The target was a DUF4440 domain-containing protein from an Acidobacteriota bacterium.

Target sequence: MKRILVIVAAFSAATALATWAHAQAATAKKPTRTPASTGAATEDQIMKMEKDRAAAVVRGDVAVLEKQTTDDYTFINRNGQLAGKSETMSALKSGDIKITANDVSDLKVRVYGNTAIVTGRTDTKGTMAGRDISGPVLFTRVYVKKDGRWQSVAFQQTPIVSP

Starting minibinder: SKAELKAEIAALEQFIKMAEDLQKSVKYAEKKGASPAKKFFLKQSSEQLEAAAPDSEFAKSKPKTSKEQVKVLSEVLKEAKSMLKEDKKELKS

The predicted pose of the binder on its target:
Amino acid sequence: MKRILVIVAAFSAATALATWAHAQAATAKKPTRTPASTGAATEDQIMKMEKDRAAAVVRGDVAVLEKQTTDDYTFINRNGQLAGKSETMSALKSGDIKITANDVSDLKVRVYGNTAIVTGRTDTKGTMAGRDISGPVLFTRVYVKKDGRWQSVAFQQTPIVSP
Amino acid sequence: SKAELKAEIAALEQFIKMAEDLQKSVKYAEKKGASPAKKFFLKQSSEQLEAAAPDSEFAKSKPKTSKEQVKVLSEVLKEAKSMLKEDKKELKS
């Protein structure tokens, strides 16, 4: 008789490691790096881009998203899955990712020359391939400026969960 | 112990959620047809469940078709839900 208990014990060990890593990250002393205090206009531009991306996702406006995304873009979603630009845009075009609400809050922008780091929170309602992906995440997005244009090069979500 | 039982209950609940989510995505892909994006995400979801439960029938049989995946997922879900029900009853006693 195969009992799932043996399997679940192995799964529990992996879960405990992930929980431990989150706790260590939360308590680790973070190096202080003063962001470049370059132009309130640049920070405002990037904050506007972030809000515009969130709205474009709800509209399904893939053309806007493609223009604001580098070809070597990486996305790590709330489920720990890694995707590139092609997979992400294809899923949005087809409706395999369908977002009906995407409220952005707690935006902070740090600019370092031609690189910008955004942190924030989104409260999302949606599905991916029939799977519910609703709920709050914290996120980090990295923008790079190339040829006078800011584009997203990396995006990572972390679910907000109770321990 | 009660602590071990609570940990088992939590682990079973998490496994059930992962397996249910995967089954939903497999059924969705079966209904809507294949695409590179669906294949890419489904493969990662299957690998995550296999890693979480390497001794499960899902991980051991490695079902290849959507129909086989749905069938095996239904079987492991039935077993896990039965175990969860028993564990929750034992915790109350």
């Amino acid at each position: 008789m195969k009992r799932i208990l043996v399997i679940v014990a192995a799964f529990s060990a992996a879960t405990a490691l992930a929980t431990w890593a989150h706790a260590q990250a939360a308590t680790a002393k973070k190096p202080t790096r003063t962001p470049a205090s370059t132009g309130a206009a640049t920070e405002d531009q990037i904050m506007k881009m972030e809000k515009d991306r969130a709205a474009a996702v709800v509209r399904g406006d893939v053309a806007v998203l493609e223009k604001q995304t580098t070809d070597d873009y990486t996305f790590i979603n709330r489920n720990g899955q890694l995707a590139g630009k092609s997979e992400t845009m294809s899923a949005l075009k087809s409706g395999d990712i369908k977002i009906t609400a995407n409220d952005v809050s707690d935006l902070k922008v740090r600019v370092y020359g031609n690189t910008a780091i955004v942190t924030g929170r989104t409260d999302t309602k949606g599905t991916m391939a029939g799977r519910d992906i609703s709920g709050p995440v914290l996120f980090t997005r990295v923008y790079v400026k190339k040829d006078g244009r800011w584009q997203s090069v990396a995006f990572q979500q972390t679910p907000i969960v109770s321990p | 112990s009660k602590a071990e039982l609570k940990a088992e209950i939590a682990a079973l609940e998490q496994f059930i959620k992962m397996a249910e989510d995967l089954q939903k995505s497999v059924k969705y892909a079966e209904k809507k047809g294949a695409s590179p994006a669906k294949k890419f995400f489904l493969k990662q979801s299957s690998e995550q469940l296999e890693a979480a439960a390497p001794d499960s029938e899902f991980a051991k049989s490695k079902p290849k078709t959507s129909k086989e995946q749905v069938k095996v997922l239904s079987e492991v879900l039935k077993e896990a839900k039965s175990m969860l029900k028993e564990d929750k009853k034992e915790l109350k006693s």

All structures and effects described here were computed, with each design judged at its predicted interface, and none was measured.

The first mutant, Q48→E + D55→S, had a strongly negative predicted effect. In the binder's second helix, Q48 had hydrogen-bonded to the backbone of target N79, while loop residue D55 only grazed target V6. The mutant could not be placed reliably. Glutamate lacks glutamine's amide donor, which may have mattered, and the starting design remained the incumbent.

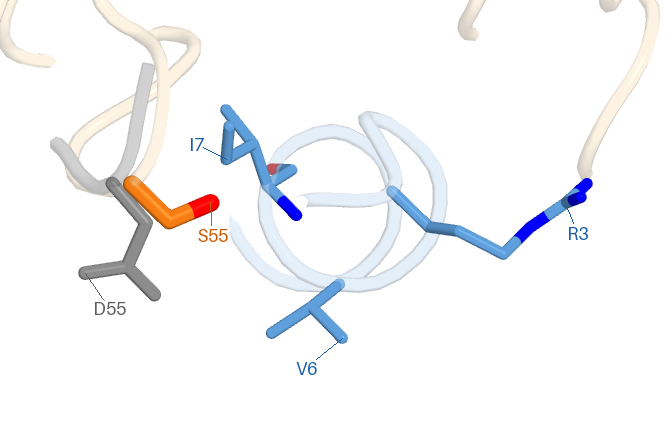
D55→S overlaid on the earlier pose near target R3, V6 and I7, with the old side chain gray, the new one orange and target residues blue. The close-ups each come from a single predicted structure, whose polar contacts are dashed; the text counts only contacts that most of the models share.

For Y28→R + F40→W, the predicted effect was also sharply negative. Binder Y28, in the first helix, had hydrogen-bonded to target D96 and rested against target A129 and G130. Binder F40, in the second, had covered target L82, A83 and E87. A flexible cation and a larger ring may have fitted these sites poorly, but no dependable pose emerged.

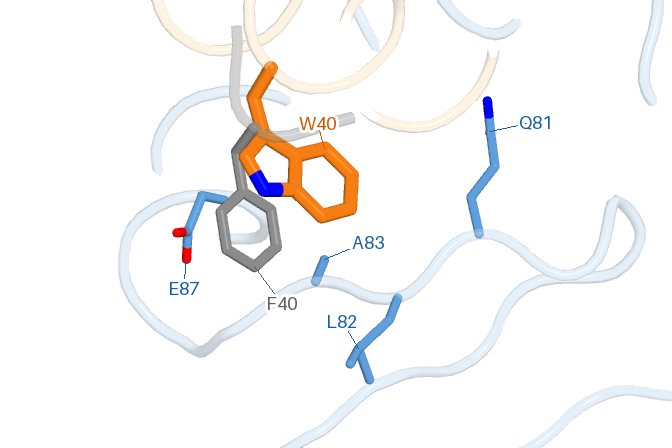
F40→W beside target Q81, L82, A83 and E87.

L12→I + D87→Y made essentially no predicted difference and was not kept. Binder position 12 lost a faint contact with target I4, and the new tyrosine in the fourth helix merely brushed target M1. Both positions appeared peripheral.

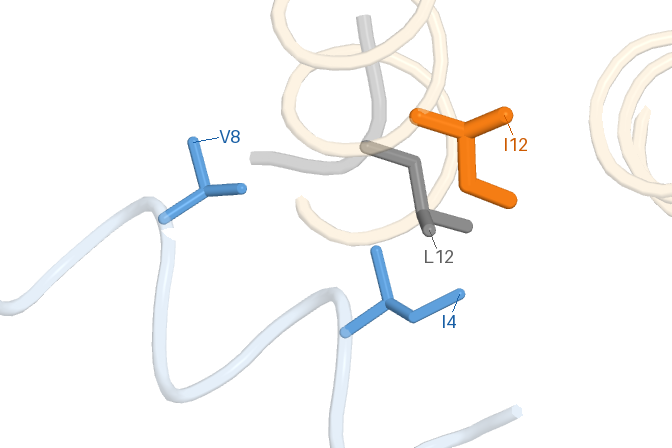
L12→I near target I4 and V8.

A large negative effect was predicted for A37→K + A52→R + A53→K. Binder A37 had lain close to the target helix bearing E87, S90 and A91, while binder A52 and A53 adjoined target I7. Long, charged side chains may have crowded these spaces, though the mutant's placement was too uncertain to tell.

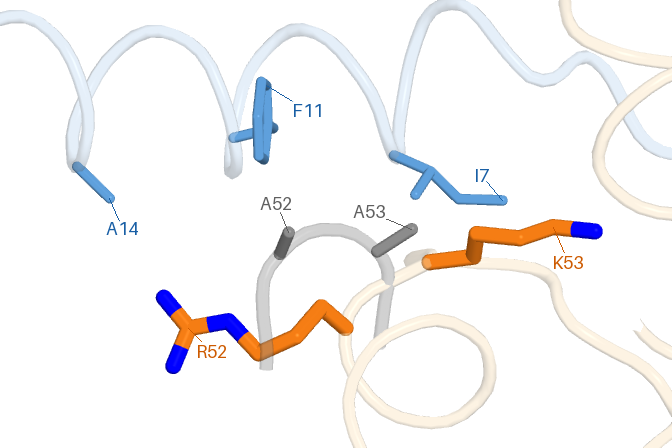
A52→R + A53→K overlaid on the earlier pose, with target I7, F11 and A14.

With K38→L + A52→V + D55→Q, the predicted effect was positive, and this mutant became the incumbent. Binder V52 brought a larger nonpolar surface against target F11, while Q55 made no lasting contact. Leucine at 38 gave up the salt bridge to target D96, but binder K32 formed one instead. Binder A37 and F41 also settled against target E87, although Y28 lost target G130 and F40 lost target L82. No single replacement could be credited.

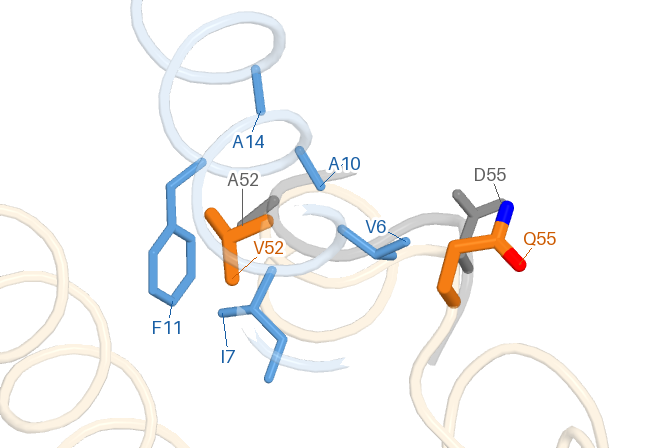
A52→V + D55→Q with target V6, I7, A10, F11 and A14.

M83→E + D87→V had a positive predicted effect and was carried forward in turn. Both positions, in the binder's fourth helix, had only skimmed target I4. Now both met target R3, with E83 forming a salt bridge. Charge pairing plausibly helped, but the pose also shifted, so the gain need not have been local.

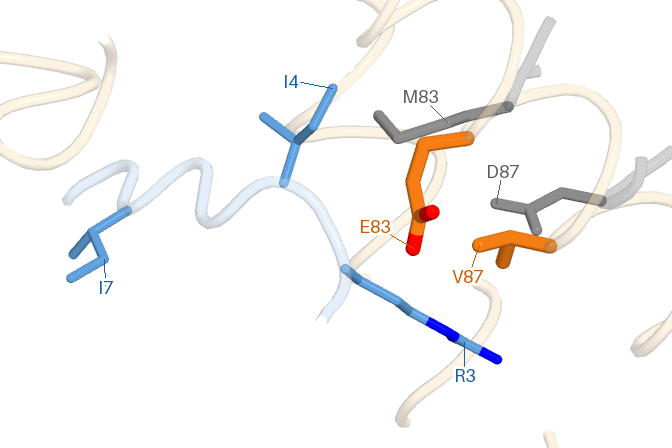
M83→E + D87→V with target R3, I4 and I7.

The prediction for A51→V + Q55→E + E79→M was strongly negative. Binder A51 had lightly touched target I7, Q55 had grazed target L5 and I7, and E79 had no regular partner. Such slight contacts did not explain why the mutant lacked a credible pose.

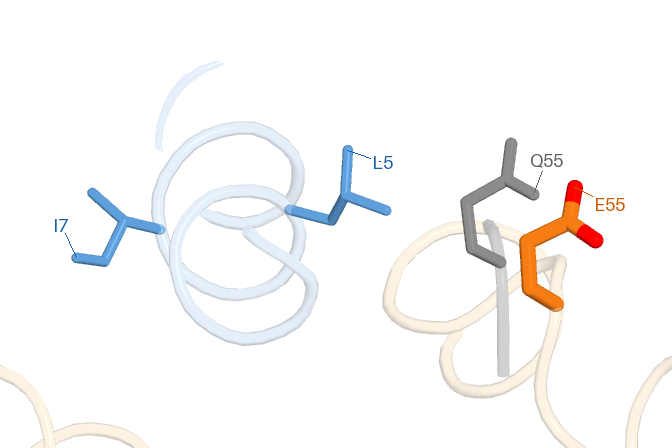
Q55→E near target L5 and I7.

Y28→H + F40→Y + F41→Y gave a negative predicted effect. Binder H28 stayed against target A129 but lost the hydrogen bond to target D96, perhaps because histidine is shorter. Binder Y40 added a hydrogen bond to the backbone of target L82. Binder Y41 remained against target Q81, A83 and M128, but lost target E87 and the backbone hydrogen bond to Q81. New contacts from binder A37 and L38 apparently did not compensate.

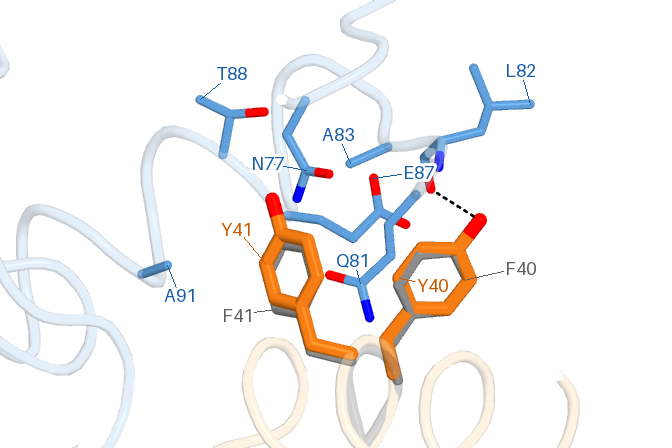
F41→Y + F40→Y among target N77, Q81, L82, A83, E87, T88 and A91.

For P54→M + E90→W, the predicted effect was negative and large, leaving no trustworthy pose. Binder E90 had formed a salt bridge with target R3, which tryptophan could not reproduce. Binder P54 had scarcely met target I7, but replacing it may have loosened its loop.

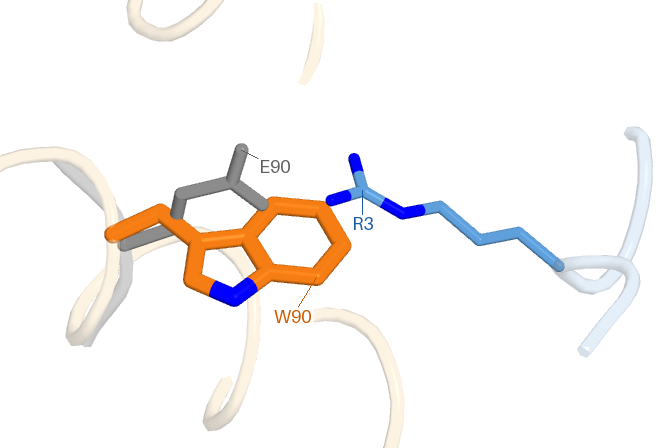
E90→W overlaid on the earlier pose beside target R3.

E8→Q + V52→A was neutral in the prediction, so the incumbent stood. In the binder's first helix, position 8 lost its salt bridge to target R3. Binder A52 formed a backbone-to-backbone hydrogen bond with target I7, where valine had only brushed target I7 and V8. Either the changes offset each other or neither mattered much.

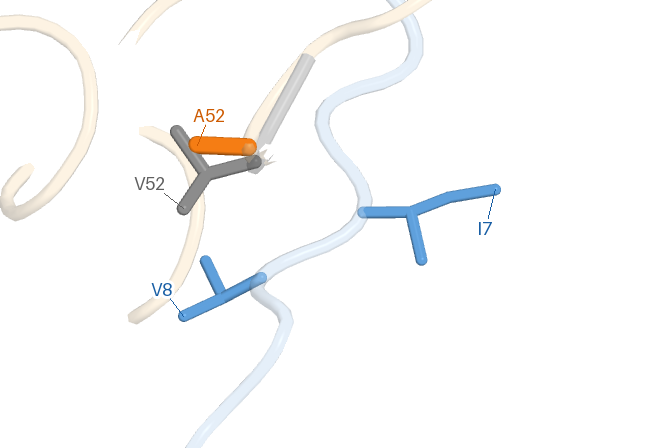
V52→A near target I7 and V8.

The predicted effect of K24→I + Y28→L + A53→F was negative. Binder I24 gained contact with target G130, while F53 found no stable partner. Binder L28 still lay against target A129 but could not hydrogen-bond to target D96, echoing the loss seen with histidine. Binder A37 exchanged target E87 for S90 and A91, and binder F41 also lost E87.

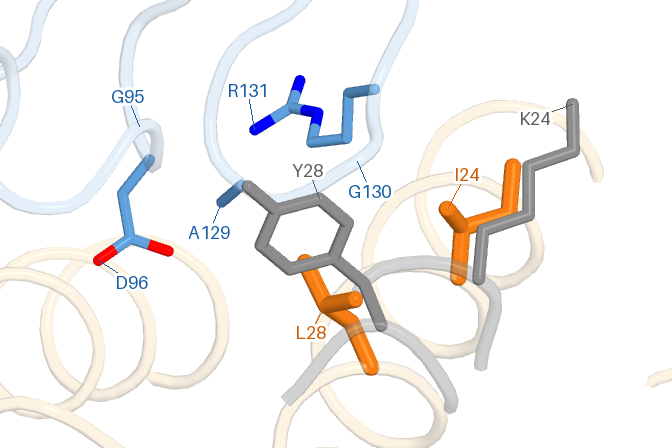
Y28→L + K24→I with target G95, D96, A129, G130 and R131.

Q55→R + E83→P left the prediction about level and was set aside. Binder position 55 remained marginal, now grazing target V6. Proline at 83 abolished the salt bridge to target R3 and only skimmed target K2. This suggested that the bridge was dispensable, whatever its part in the earlier gain.

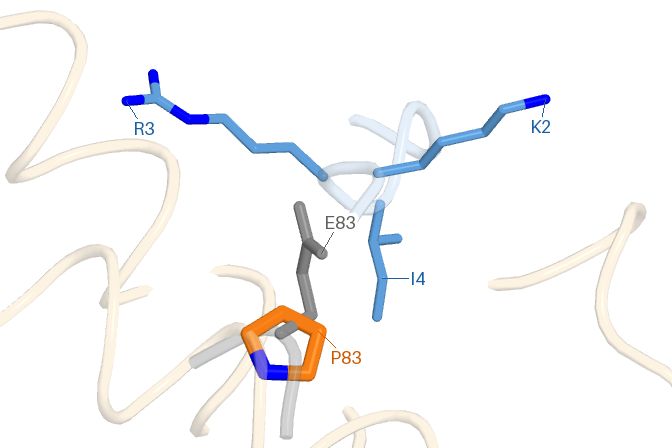
E83→P near target K2, R3 and I4.

Q14→D + A37→V + S56→Y produced a strongly negative predicted effect. Binder Q14 and S56 had made only glancing contacts with target V8 and L5, whereas binder A37 sat against target E87. As with lysine earlier, a larger residue at 37 may have been hard to accommodate, but the uncertain pose left this unconfirmed.

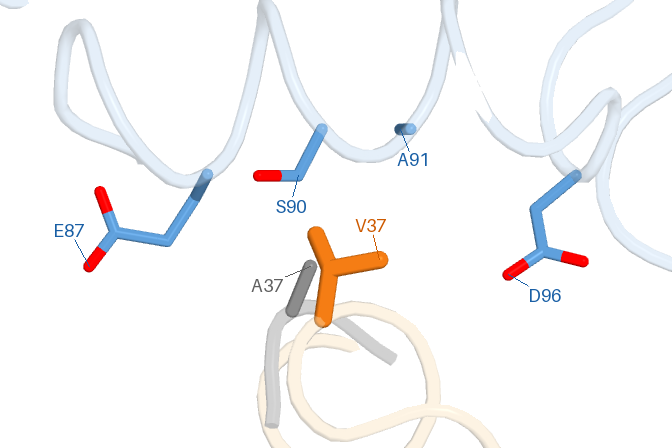
A37→V with target E87, S90, A91 and D96.

For F40→Y + Q48→E + V52→I, the predicted effect was heavily negative. Binder Y40 again hydrogen-bonded to the backbone of target L82, and I52 made a backbone hydrogen bond with target I7. However, binder E48 lost the bond to target N79, and binder F41 lost contact with target E87. Both mutants containing E48 had fared very poorly, pointing to the amide's value without isolating it.

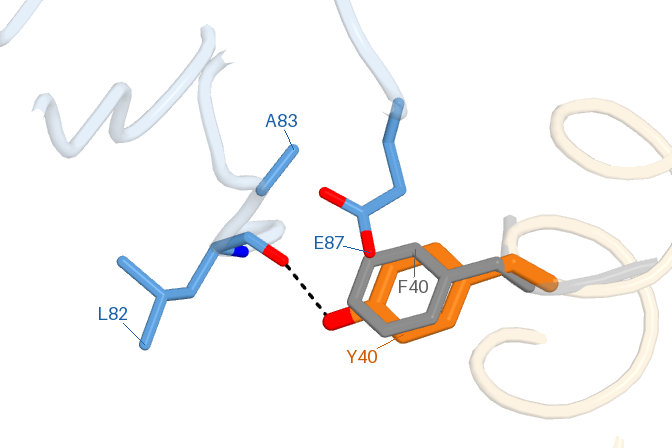
F40→Y beside target L82, A83 and E87.

No appreciable effect was predicted for L12→Y + V52→Y, and the incumbent was retained. Binder L12 had rested against target V6, and V52 had brushed target I7 and V8. The pose shifted and neither tyrosine held a contact, suggesting that these nonpolar interactions contributed little.

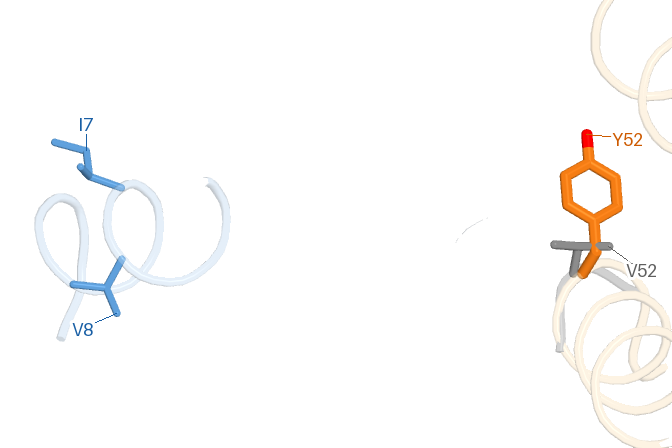
V52→Y near target I7 and V8.

F40→H + F41→Y had a positive predicted effect and became the incumbent. Binder H40 kept its ring against target A83 and E87 while adding a hydrogen bond to the backbone of target L82. Binder Y41 lay against target Q81, A83 and M128, again without the E87 contact or the backbone bond to Q81. The earlier, unfavorable mutant containing Y41 had made much the same contacts here, but carried Y40 and H28. Keeping Y28, using the smaller ring at 40, or both could explain the difference.

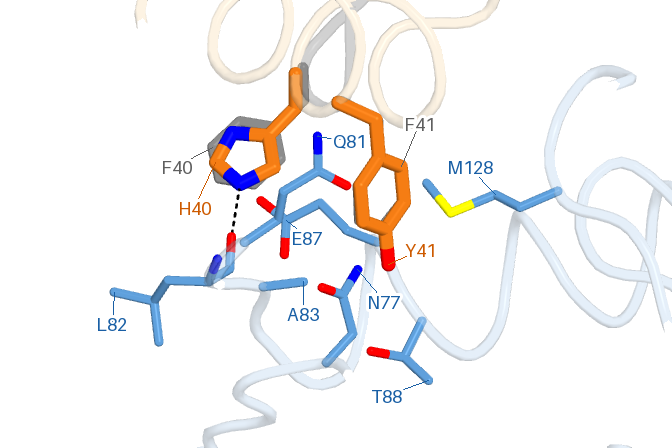
F41→Y + F40→H among target N77, Q81, L82, A83, E87, T88 and M128.

This mutant was the best design overall. It carried K38→L + A52→V + D55→Q + M83→E + D87→V + F40→H + F41→Y, had a confidently modelled interface, and showed a large positive predicted effect relative to the start.

Final sequence: SKAELKAEIAALEQFIKMAEDLQKSVKYAEKKGASPALKHYLKQSSEQLEAVAPQSEFAKSKPKTSKEQVKVLSEVLKEAKSELKEVKKELKS

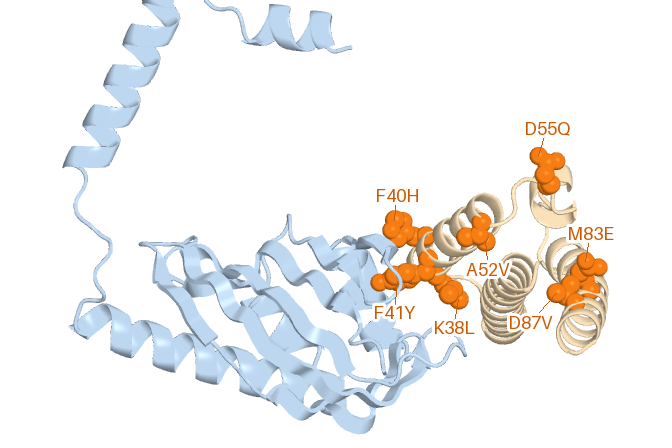
The whole final complex, with the target pale blue, the binder pale orange and side chains differing from the start as orange spheres.

The predictions favored an interface carried by the binder's first two helices. The first helix addressed mainly target loops: an acid at 21 paired with R131, serine at 25 bonded to the A129 backbone, and lysine at 32 engaged D96 and the S94 backbone. Tyrosine at 28 supplied both a ring against target A129 and a hydrogen bond to target D96.

On the second helix, the predictions favored a small residue at 37 beside target E87, histidine at 40 over target A83 and E87, and an aromatic ring at 41 against target Q81, A83 and M128. Neutral polar residues Q44, S45 and Q48 supplied hydrogen bonds to the target's L82 backbone, Q81 and N79 backbone, respectively.

Contacts with the target's N-terminal segment changed from model to model and were absent from the final interface, making them a doubtful foundation. Although every replacement was tested in combination, the predictions argued against replacing binder Y28, enlarging A37, introducing an acid at 48, or placing tyrosine or tryptophan at 40.